The starting design is a 116-residue minibinder directed against the protein with UniProt accession B1L550. All structures and binding outcomes described here are computational predictions, not measurements.

Target sequence: MRLPEELLERARDIHSEAPSHRIKLDRVGSFGLKVPVEFKGFLLLAEADVWVSLPEGRRGVDLSRQVEAIYELSNPPKDPFSLCREAAISLLEKLNYADSSGVSIRFDAPLQDGESLKYYGVEISSIASDEIINKIRVEILGMTACPCTAELIRAYKSSEIAATHTQRSLGILEVSTKAEHPDPDKLASIIERAMSSPLRTYTKRPDEGGLVIRSLSNARLAEDVVREMIHLFLEEFGHLPEDTHILAAVRSMESVHMHDIYAERSFSLDEIRKEISSH

Starting binder sequence: STIQVQEIVYGKEVWILIRFDGVPEEVKEKVLEKLLEEIRKIAEELGVTIEYTIKVENGEIRVRIYVKGDDPEKLLEAIARIIELAAELAKKLGDPERAKELKERAKEYIERLKKE

This is the structural model for those sequences.
Amino acid sequence: MRLPEELLERARDIHSEAPSHRIKLDRVGSFGLKVPVEFKGFLLLAEADVWVSLPEGRRGVDLSRQVEAIYELSNPPKDPFSLCREAAISLLEKLNYADSSGVSIRFDAPLQDGESLKYYGVEISSIASDEIINKIRVEILGMTACPCTAELIRAYKSSEIAATHTQRSLGILEVSTKAEHPDPDKLASIIERAMSSPLRTYTKRPDEGGLVIRSLSNARLAEDVVREMIHLFLEEFGHLPEDTHILAAVRSMESVHMHDIYAERSFSLDEIRKEISSH
Amino acid sequence: STIQVQEIVYGKEVWILIRFDGVPEEVKEKVLEKLLEEIRKIAEELGVTIEYTIKVENGEIRVRIYVKGDDPEKLLEAIARIIELAAELAKKLGDPERAKELKERAKEYIERLKKE
């Protein structure tokens, strides 16, 4: 059923009124929108959140303009980084009462794994005001091997047994910067290289043996995985603005325990360089 | 107010979002022609790339101006000149207080150029 257009002339415009309580809001948005994106030749289904700030003198947000801002740009599907930034700018254009806007886009990114694919988690966002701040979070699983148990077993039967427990560990890198979003594949690579070994979709027996040997040769504490992630990040992305903020973390699902181990460090590039140079 | 302006700076790219409210129909084309003519001059004089879109809807005119260039000083100058153009249009549309506010904002960008 479609209502007569003439009703628009008689009805109050509730959104443009002043609210009873004149309190500004930081984020008023439409969350969980499904959008297609094109990423490295793949058409992916992504989930997006869009929002704007709302000044104390305006009662509501024009919801249809808010959703329109991203959907107009999502067909045909395009690169998620461009979509994210362009939608954030379109939100400010369409909702001119807002001081800032934001867009988040989440998807599972494909990564080549031999003749197969594996996937890792990506969330990007762009927040626009008088400038644009870009954020990216990458999550990927790897294998870790316990160095403490490895050393104990080496001491027991050094020439006969090389063993330790291994487990899946979730590595996390999150970057907030005024520069372009870092390449998510490079962030994923940093995380995997910091682990004892990458995980594979499948392996044949000779390759599986090599993977296990690699993990034992690269046994690392969760704490040292985080330190290695930071080291590798600085090598690859040390050129980003000094106020770039990073979080590096690992959650290790220790195979011999009923619980997980967690390690984390957050820092700005300026902060970590001063810390490192003081040694 | 008769003209609202927002600028967004991102590296070598700038977006300037302009909205006109209550422009009389008889002067609408003239306002737009002047805006576009001056934008073209700015692009030529500063050697920056300028693209724009115009949308007219429900008595509202929205102009999106995209500026790109390799020289940050030229980008700041382009922003200042486009804001000054908006200020001149506000005065001609009978809003001298808005014109004053926009001129002051344009001065802030010019002051940044002197510090660099």
């Amino acid at each position: 059923m479609r209502l007569p257009e003439e009703l628009l002339e008689r009805a109050r415009d509730i959104h443009s009124e002043a609210p009873s309580h004149r309190i500004k809001l930081d984020r008023v948005g439409s969350f969980g929108l499904k959008v297609p994106v094109e990423f490295k030749g793949f058409l992916l289904l992504a989930e997006a959140d869009v929002w704007v700030s709302l000044p104390e003198g305006r009662r509501g947000v024009d919801l249809s303009r808010q959703v329109e801002a991203i959907y107009e740009l999502s067909n045909p599907p395009k690169d998620p980084f461009s979509l994210c930034r362009e939608a954030a700018i379109s939100l400010l254009e369409k909702l001119n009462y807002a001081d800032s806007s934001g867009v988040s886009i989440r998807f599972d990114a494909p990564l080549q794994d031999g003749e197969s694919l594996k996937y890792y988690g990506v969330e990007i966002s762009s927040i626009a005001s008088d400038e644009i701040i870009n954020k990216i979070r990458v999550e990927i699983l790897g294998m870790t091997a316990c160095p403490c148990t490895a050393e104990l077993i080496r001491a027991y039967k050094s020439s006969e047994i090389a063993a330790t427990h291994t487990q899946r560990s979730l590595g996390i890198l999150e970057v907030s910067t005024k520069a372009e979003h870092p390449d998510p594949d490079k962030l994923a690579s940093i995380i995997e290289r910091a682990m004892s070994s990458p995980l594979r979709t499948y392996t044949k027996r000779p390759d599986e043996g090599g993977l296990v040997i690699r993990s034992l040769s690269n046994a690392r504490l969760a704490e040292d995985v985080v330190r290695e992630m930071i080291h590798l990040f600085l090598e690859e992305f040390g050129h980003l603005p000094e106020d770039t903020h990073i979080l590096a973390a690992v959650r290790s699902m220790e195979s011999v325990h009923m619980h997980d181990i967690y390690a984390e460090r957050s820092f700005s590039l300026d902060e970590i360089r001063k810390e490192i140079s003081s040694h | 107010s008769t003209i609202q302006v927002q600028e967004i700076v991102y590296g070598k790219e700038v977006w300037i979002l302009i909205r006109f409210d209550g422009v009389p129909e008889e002067v609408k084309e003239k306002v737009l022609e002047k805006l576009l003519e001056e934008i073209r001059k700015i692009a030529e004089e500063l050697g920056v790339t300028i693209e724009y879109t115009i949308k007219v809807e429900n008595g509202e005119i929205r102009v999106r101006i995209y500026v790109k260039g390799d020289d940050p000083e030229k980008l700041l100058e382009a922003i200042a000149r486009i804001i000054e153009l908006a200020a001149e249009l506000a005065k001609k549309l009978g809003d001298p207080e808005r014109a004053k506010e926009l001129k002051e904002r344009a001065k802030e960008y010019i002051e940044r150029l002197k510090k660099e």

The binder meets the target with its beta strands. On the first strand, Q4 hydrogen-bonds to target N96, Q6 rests against target L92, and I8 sits among target I89, L92, E131 and I132. Binder V9 makes a backbone-to-backbone hydrogen bond with target D130, while binder Y10 lies against target R85, I132 and E180 and hydrogen-bonds to N134.

On the second strand, W15 covers target I89, L17 contacts target L92 and E93, and R19 touches target N96. R64, on the fourth strand, forms a salt bridge with target E93. Binder K55 and R62 lie near like charges, target K94 and R65 respectively.

## Mutant 1: W15->F and E60->R

Together, W15->F and E60->R are predicted to weaken binding greatly, and the starting design is retained. Binder W15 originally covers target I89, whereas E60, on the fourth strand, only grazes target R65. The mutant cannot be placed reliably on the target, so its contacts are unknown. A smaller ring may cover I89 less well, and arginine may repel R65, but the two effects cannot be separated.

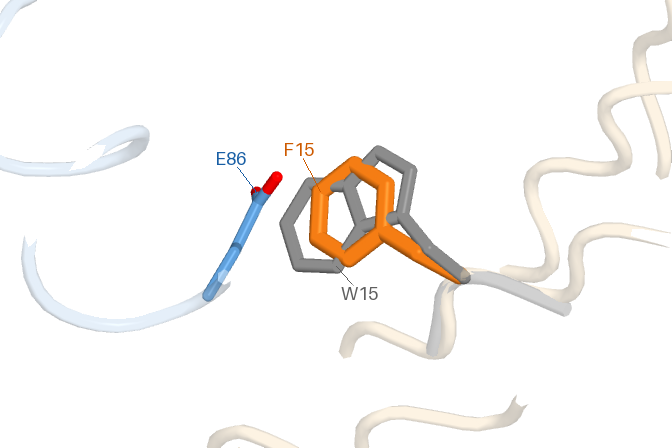
W15->F near target E86, with the earlier binder overlaid on the new pose, the old side chain in gray, the new one in orange and the target in blue. Each close-up shows one of several predicted models, with close polar atoms joined by dashes; the discussion ignores those that don't recur across predictions.

## Mutant 2: E60->R and R64->L

After E60->R and R64->L, the binder is expected to bind far more loosely, and neither substitution is kept. No dependable binding mode emerges. Leucine cannot reproduce the salt bridge from binder R64 to target E93, which is a plausible cause. However, E60->R is shared with the previous mutant and could contribute to both results.

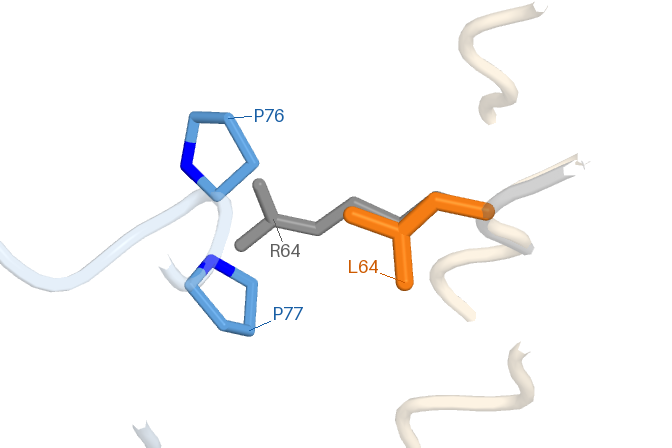
R64->L with target P76 and P77, the earlier binder overlaid on the new pose.

## Mutant 3: Y10->R

In predicted binding, the Y10->R mutant is severely impaired, and it is set aside. Tyrosine lies against target R85, I132 and E180 and hydrogen-bonds to N134; with arginine, the binder's placement becomes uncertain. The site probably favors an aromatic ring, and a positive charge may be unwelcome beside target R85.

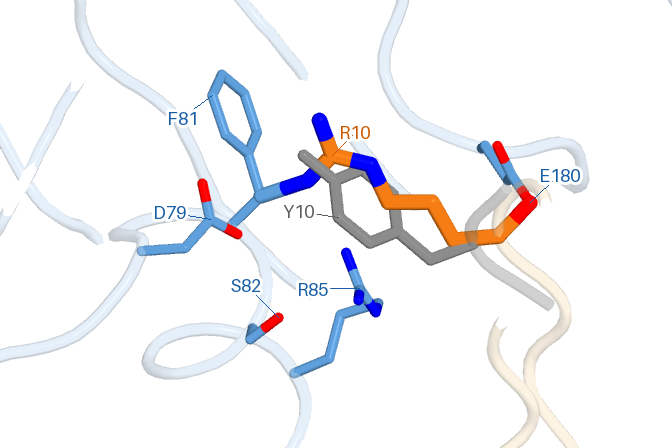
Y10->R with target D79, F81, S82, R85 and E180, the earlier binder overlaid on the new pose.

## Mutant 4: Q6->R

After Q6->R, the modelled binder holds the target more tightly than the starting design does. Arginine preserves the contact with target L92 and adds hydrogen bonds to the backbone of target N96 and A98. Binder R19 also gains a hydrogen bond to N96. Arginine's length and multiple donors likely suit the backbone carbonyls of this target loop. Q6->R is carried forward.

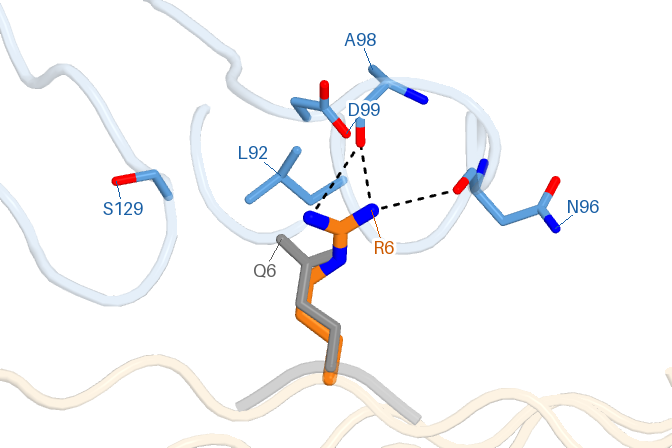
Q6->R with target L92, N96, A98, D99 and S129.

## Mutant 5: W15->E

The computed interface for W15->E is far worse than that of the best design so far, so W15 stays. Tryptophan covers I89 on the target helix, whereas the glutamate mutant has no well-defined position on the target. Replacing a broad ring with a charged group probably removes important hydrophobic packing.

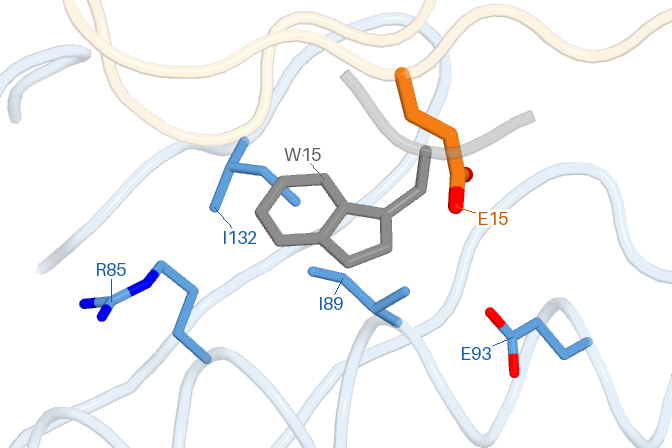
W15->E with target R85, I89, E93 and I132.

## Mutant 6: Y10->W and L17->F

Combining Y10->W with L17->F is predicted to strengthen binding slightly. Binder W10 retains contact with target R85 and I132, extends to A179 and E180, and exchanges the hydrogen bond to N134 for one to the backbone of K178. Binder F17 still touches target E93 but contacts I89 in place of L92. Binder K55 and R62 also no longer sit near the like charge of target K94.

The larger aromatic groups may fit the surface more fully, although neither substitution can be credited alone. Both are carried forward.

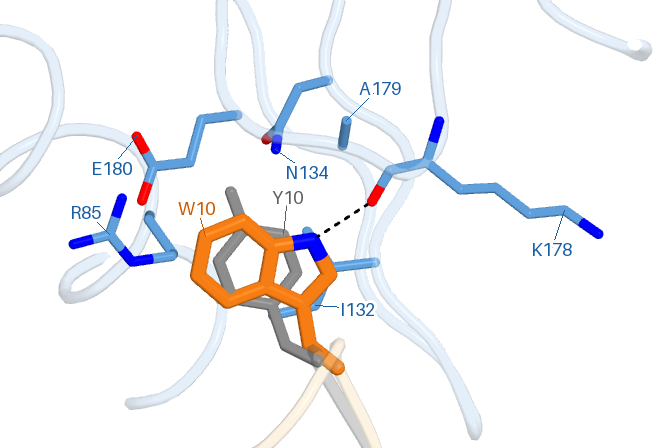
Y10->W with target R85, I132, N134, K178, A179 and E180.

## Mutant 7: R19->H

After R19->H, the binder is expected to bind much as before, and R19 is retained. Histidine preserves the hydrogen bond to target N96 but loses arginine's packing against it, and binder K55 again approaches target K94. A shorter polar side chain appears adequate here without offering an advantage.

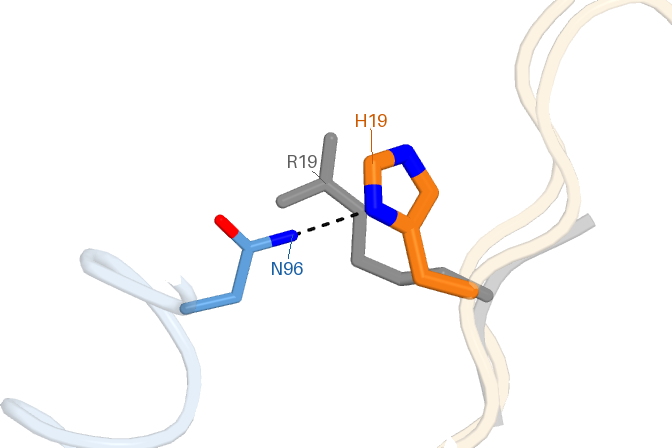
R19->H beside target N96.

## Mutant 8: E7->V

Predicted binding is essentially unchanged in the E7->V mutant, which is not adopted. Both glutamate and valine at this first-strand position only brush target S129 and D130. Elsewhere, binder R6 gains a hydrogen bond to the backbone of target L92, while packing is lost between binder I8 and target E131 and between binder R19 and target N96. The glutamate seems to contribute little.

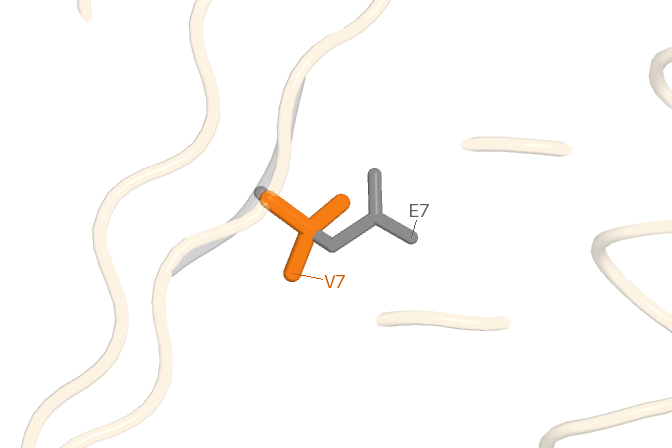
E7->V, with no target residue close enough to be drawn.

## Mutant 9: E7->N

With E7->N, the modelled binder holds the target slightly more loosely than the best design so far, so E7 stays. Asparagine, like glutamate, makes only glancing contact with target S129 and D130. The contacts do not explain the small decline.

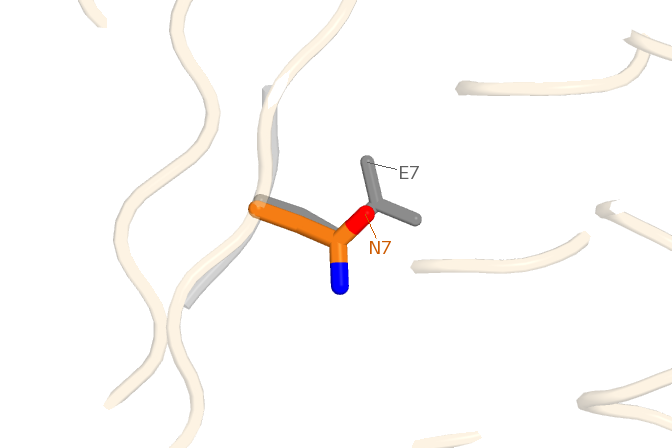
E7->N, with no target residue near enough to appear.

## Mutant 10: R62->Y

The computed interface for R62->Y is about as good as that of the best design so far, and the substitution is not kept. This fourth-strand arginine lies near the like charge of target R65, whereas tyrosine rests against target E93 and hydrogen-bonds to it. Meanwhile, target N96 loses its hydrogen bond with binder Q4 and its packing with binder R19. The gains and losses may cancel.

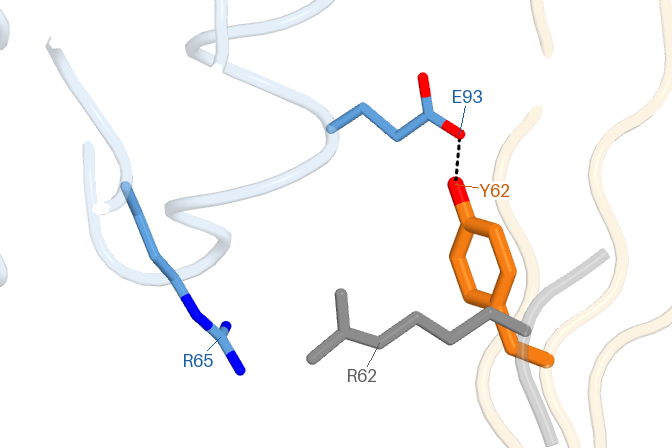
R62->Y with target R65 and E93.

## Mutant 11: E7->Q

E7->Q is predicted to leave binding about the same and is not carried forward. Glutamine remains at the fringe of target S129 and D130, as glutamate does, while binder R19 comes near the like charge of target R65. Removing the negative charge near D130 apparently brings no net benefit.

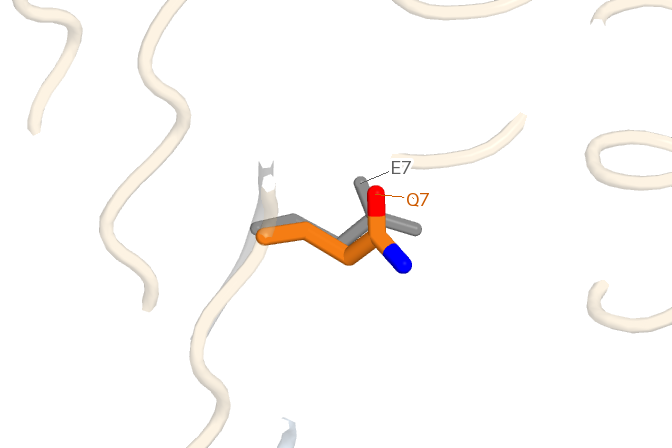
E7->Q, with no target residue within drawing range.

## Mutant 12: R19->Y

After R19->Y, the binder is expected to bind slightly more tightly. Tyrosine still lies against target N96, but its hydrogen bond goes to the backbone of target E93 instead. Binder R62 also gains packing and a salt bridge with E93. Unlike the smaller histidine, tyrosine may be large enough to cover N96 while reaching the helix backbone, although the new salt bridge could also account for the gain. R19->Y is carried forward.

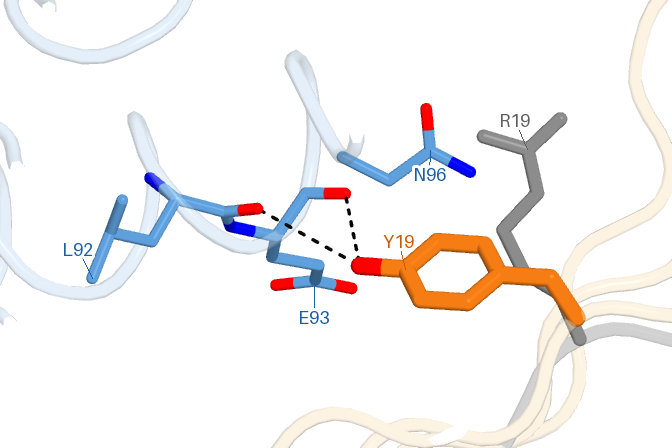
R19->Y with target L92, E93 and N96.

## Mutant 13: E7->R

In predicted binding, the E7->R mutant is effectively unchanged, and E7 is retained. Where glutamate scarcely reaches the target, arginine forms a salt bridge with target D130. Binder Q4 gains packing against target N96 and a hydrogen bond to its backbone, while binder I8 loses contact with target E131. A peripheral salt bridge may be worth little because water competes for both charges.

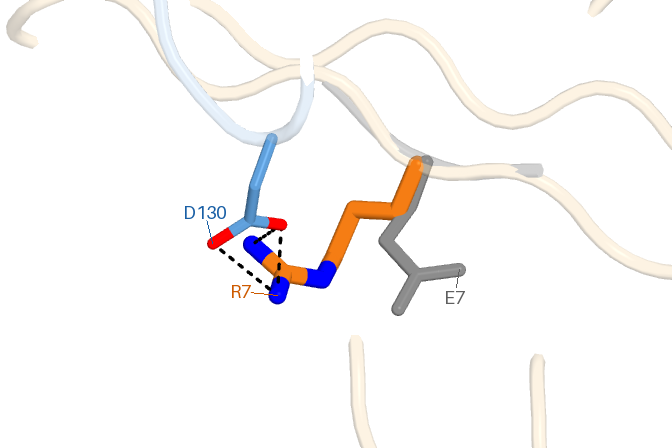
E7->R beside target D130.

## Mutant 14: N58->D

After N58->D, the modelled binder holds the target about as tightly as the best design so far, and the substitution is not adopted. Asparagine in this binder loop has no persistent target contact, whereas aspartate forms a salt bridge with target R65. Binder W15 also gains contact with target I132, and binder K55 pairs with target E72, but binder E57 approaches the like charge of target E68. That repulsion may offset some of the gains, though the contacts do not fully explain the result.

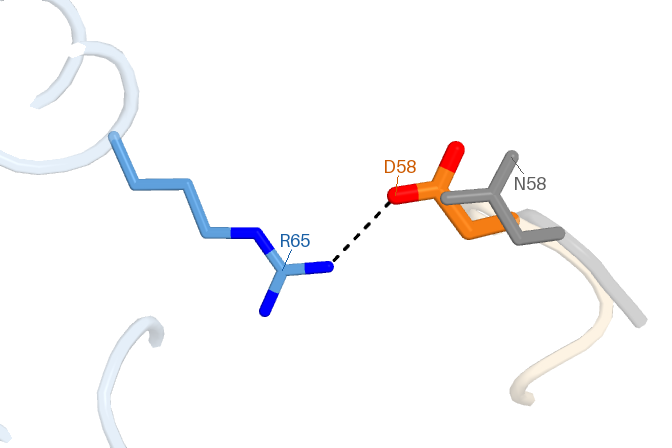
N58->D beside target R65.

## The final design and the target's preferences

The best design overall is mutant 12, which carries Q6->R, Y10->W, L17->F and R19->Y. Its interface is modelled with confidence, and its predicted binding is far better than that of the starting design.

Final binder sequence: STIQVREIVWGKEVWIFIYFDGVPEEVKEKVLEKLLEEIRKIAEELGVTIEYTIKVENGEIRVRIYVKGDDPEKLLEAIARIIELAAELAKKLGDPERAKELKERAKEYIERLKKE

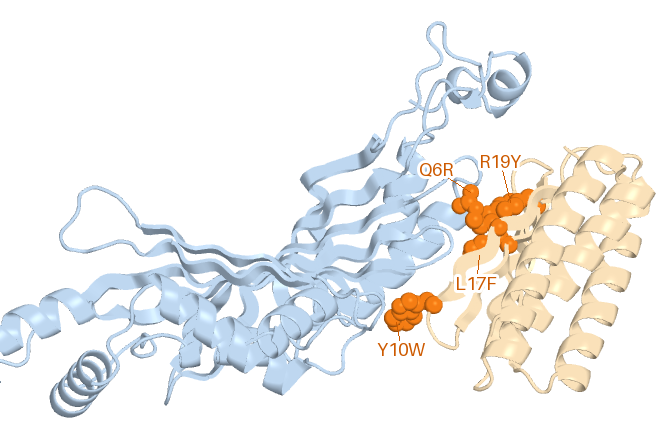
The whole final complex, with the target in pale blue, the binder in pale orange and the side chains that differ from the start as orange spheres.

The predictions favor a hydrophobic, largely aromatic center. Binder I8, W15 and F17 gather around target I89, and binder W10 lies against target R85, I132 and E180, next to the backbone hydrogen bond between binder V9 and target D130. The preference for W10 and F17 over tyrosine and leucine is slight and is established only for the pair.

Around this center, the predictions favor long side chains that can donate hydrogen bonds to the target backbone: arginine at binder position 6 for N96 and A98 and, more modestly, tyrosine at position 19 for E93. Binder R62 and R64 pair with the charge of target E93, although tyrosine is tolerated at position 62 in an earlier background.

The clearest changes to avoid are arginine at binder position 10 and glutamate at position 15, each of which trades an aromatic ring for a charge. E60->R is also strongly disfavored in combination with either W15->F or R64->L. Binder position 7 accepts varied side chains, with asparagine slightly disfavored, and extra peripheral salt bridges from positions 7 and 58 bring no predicted gain.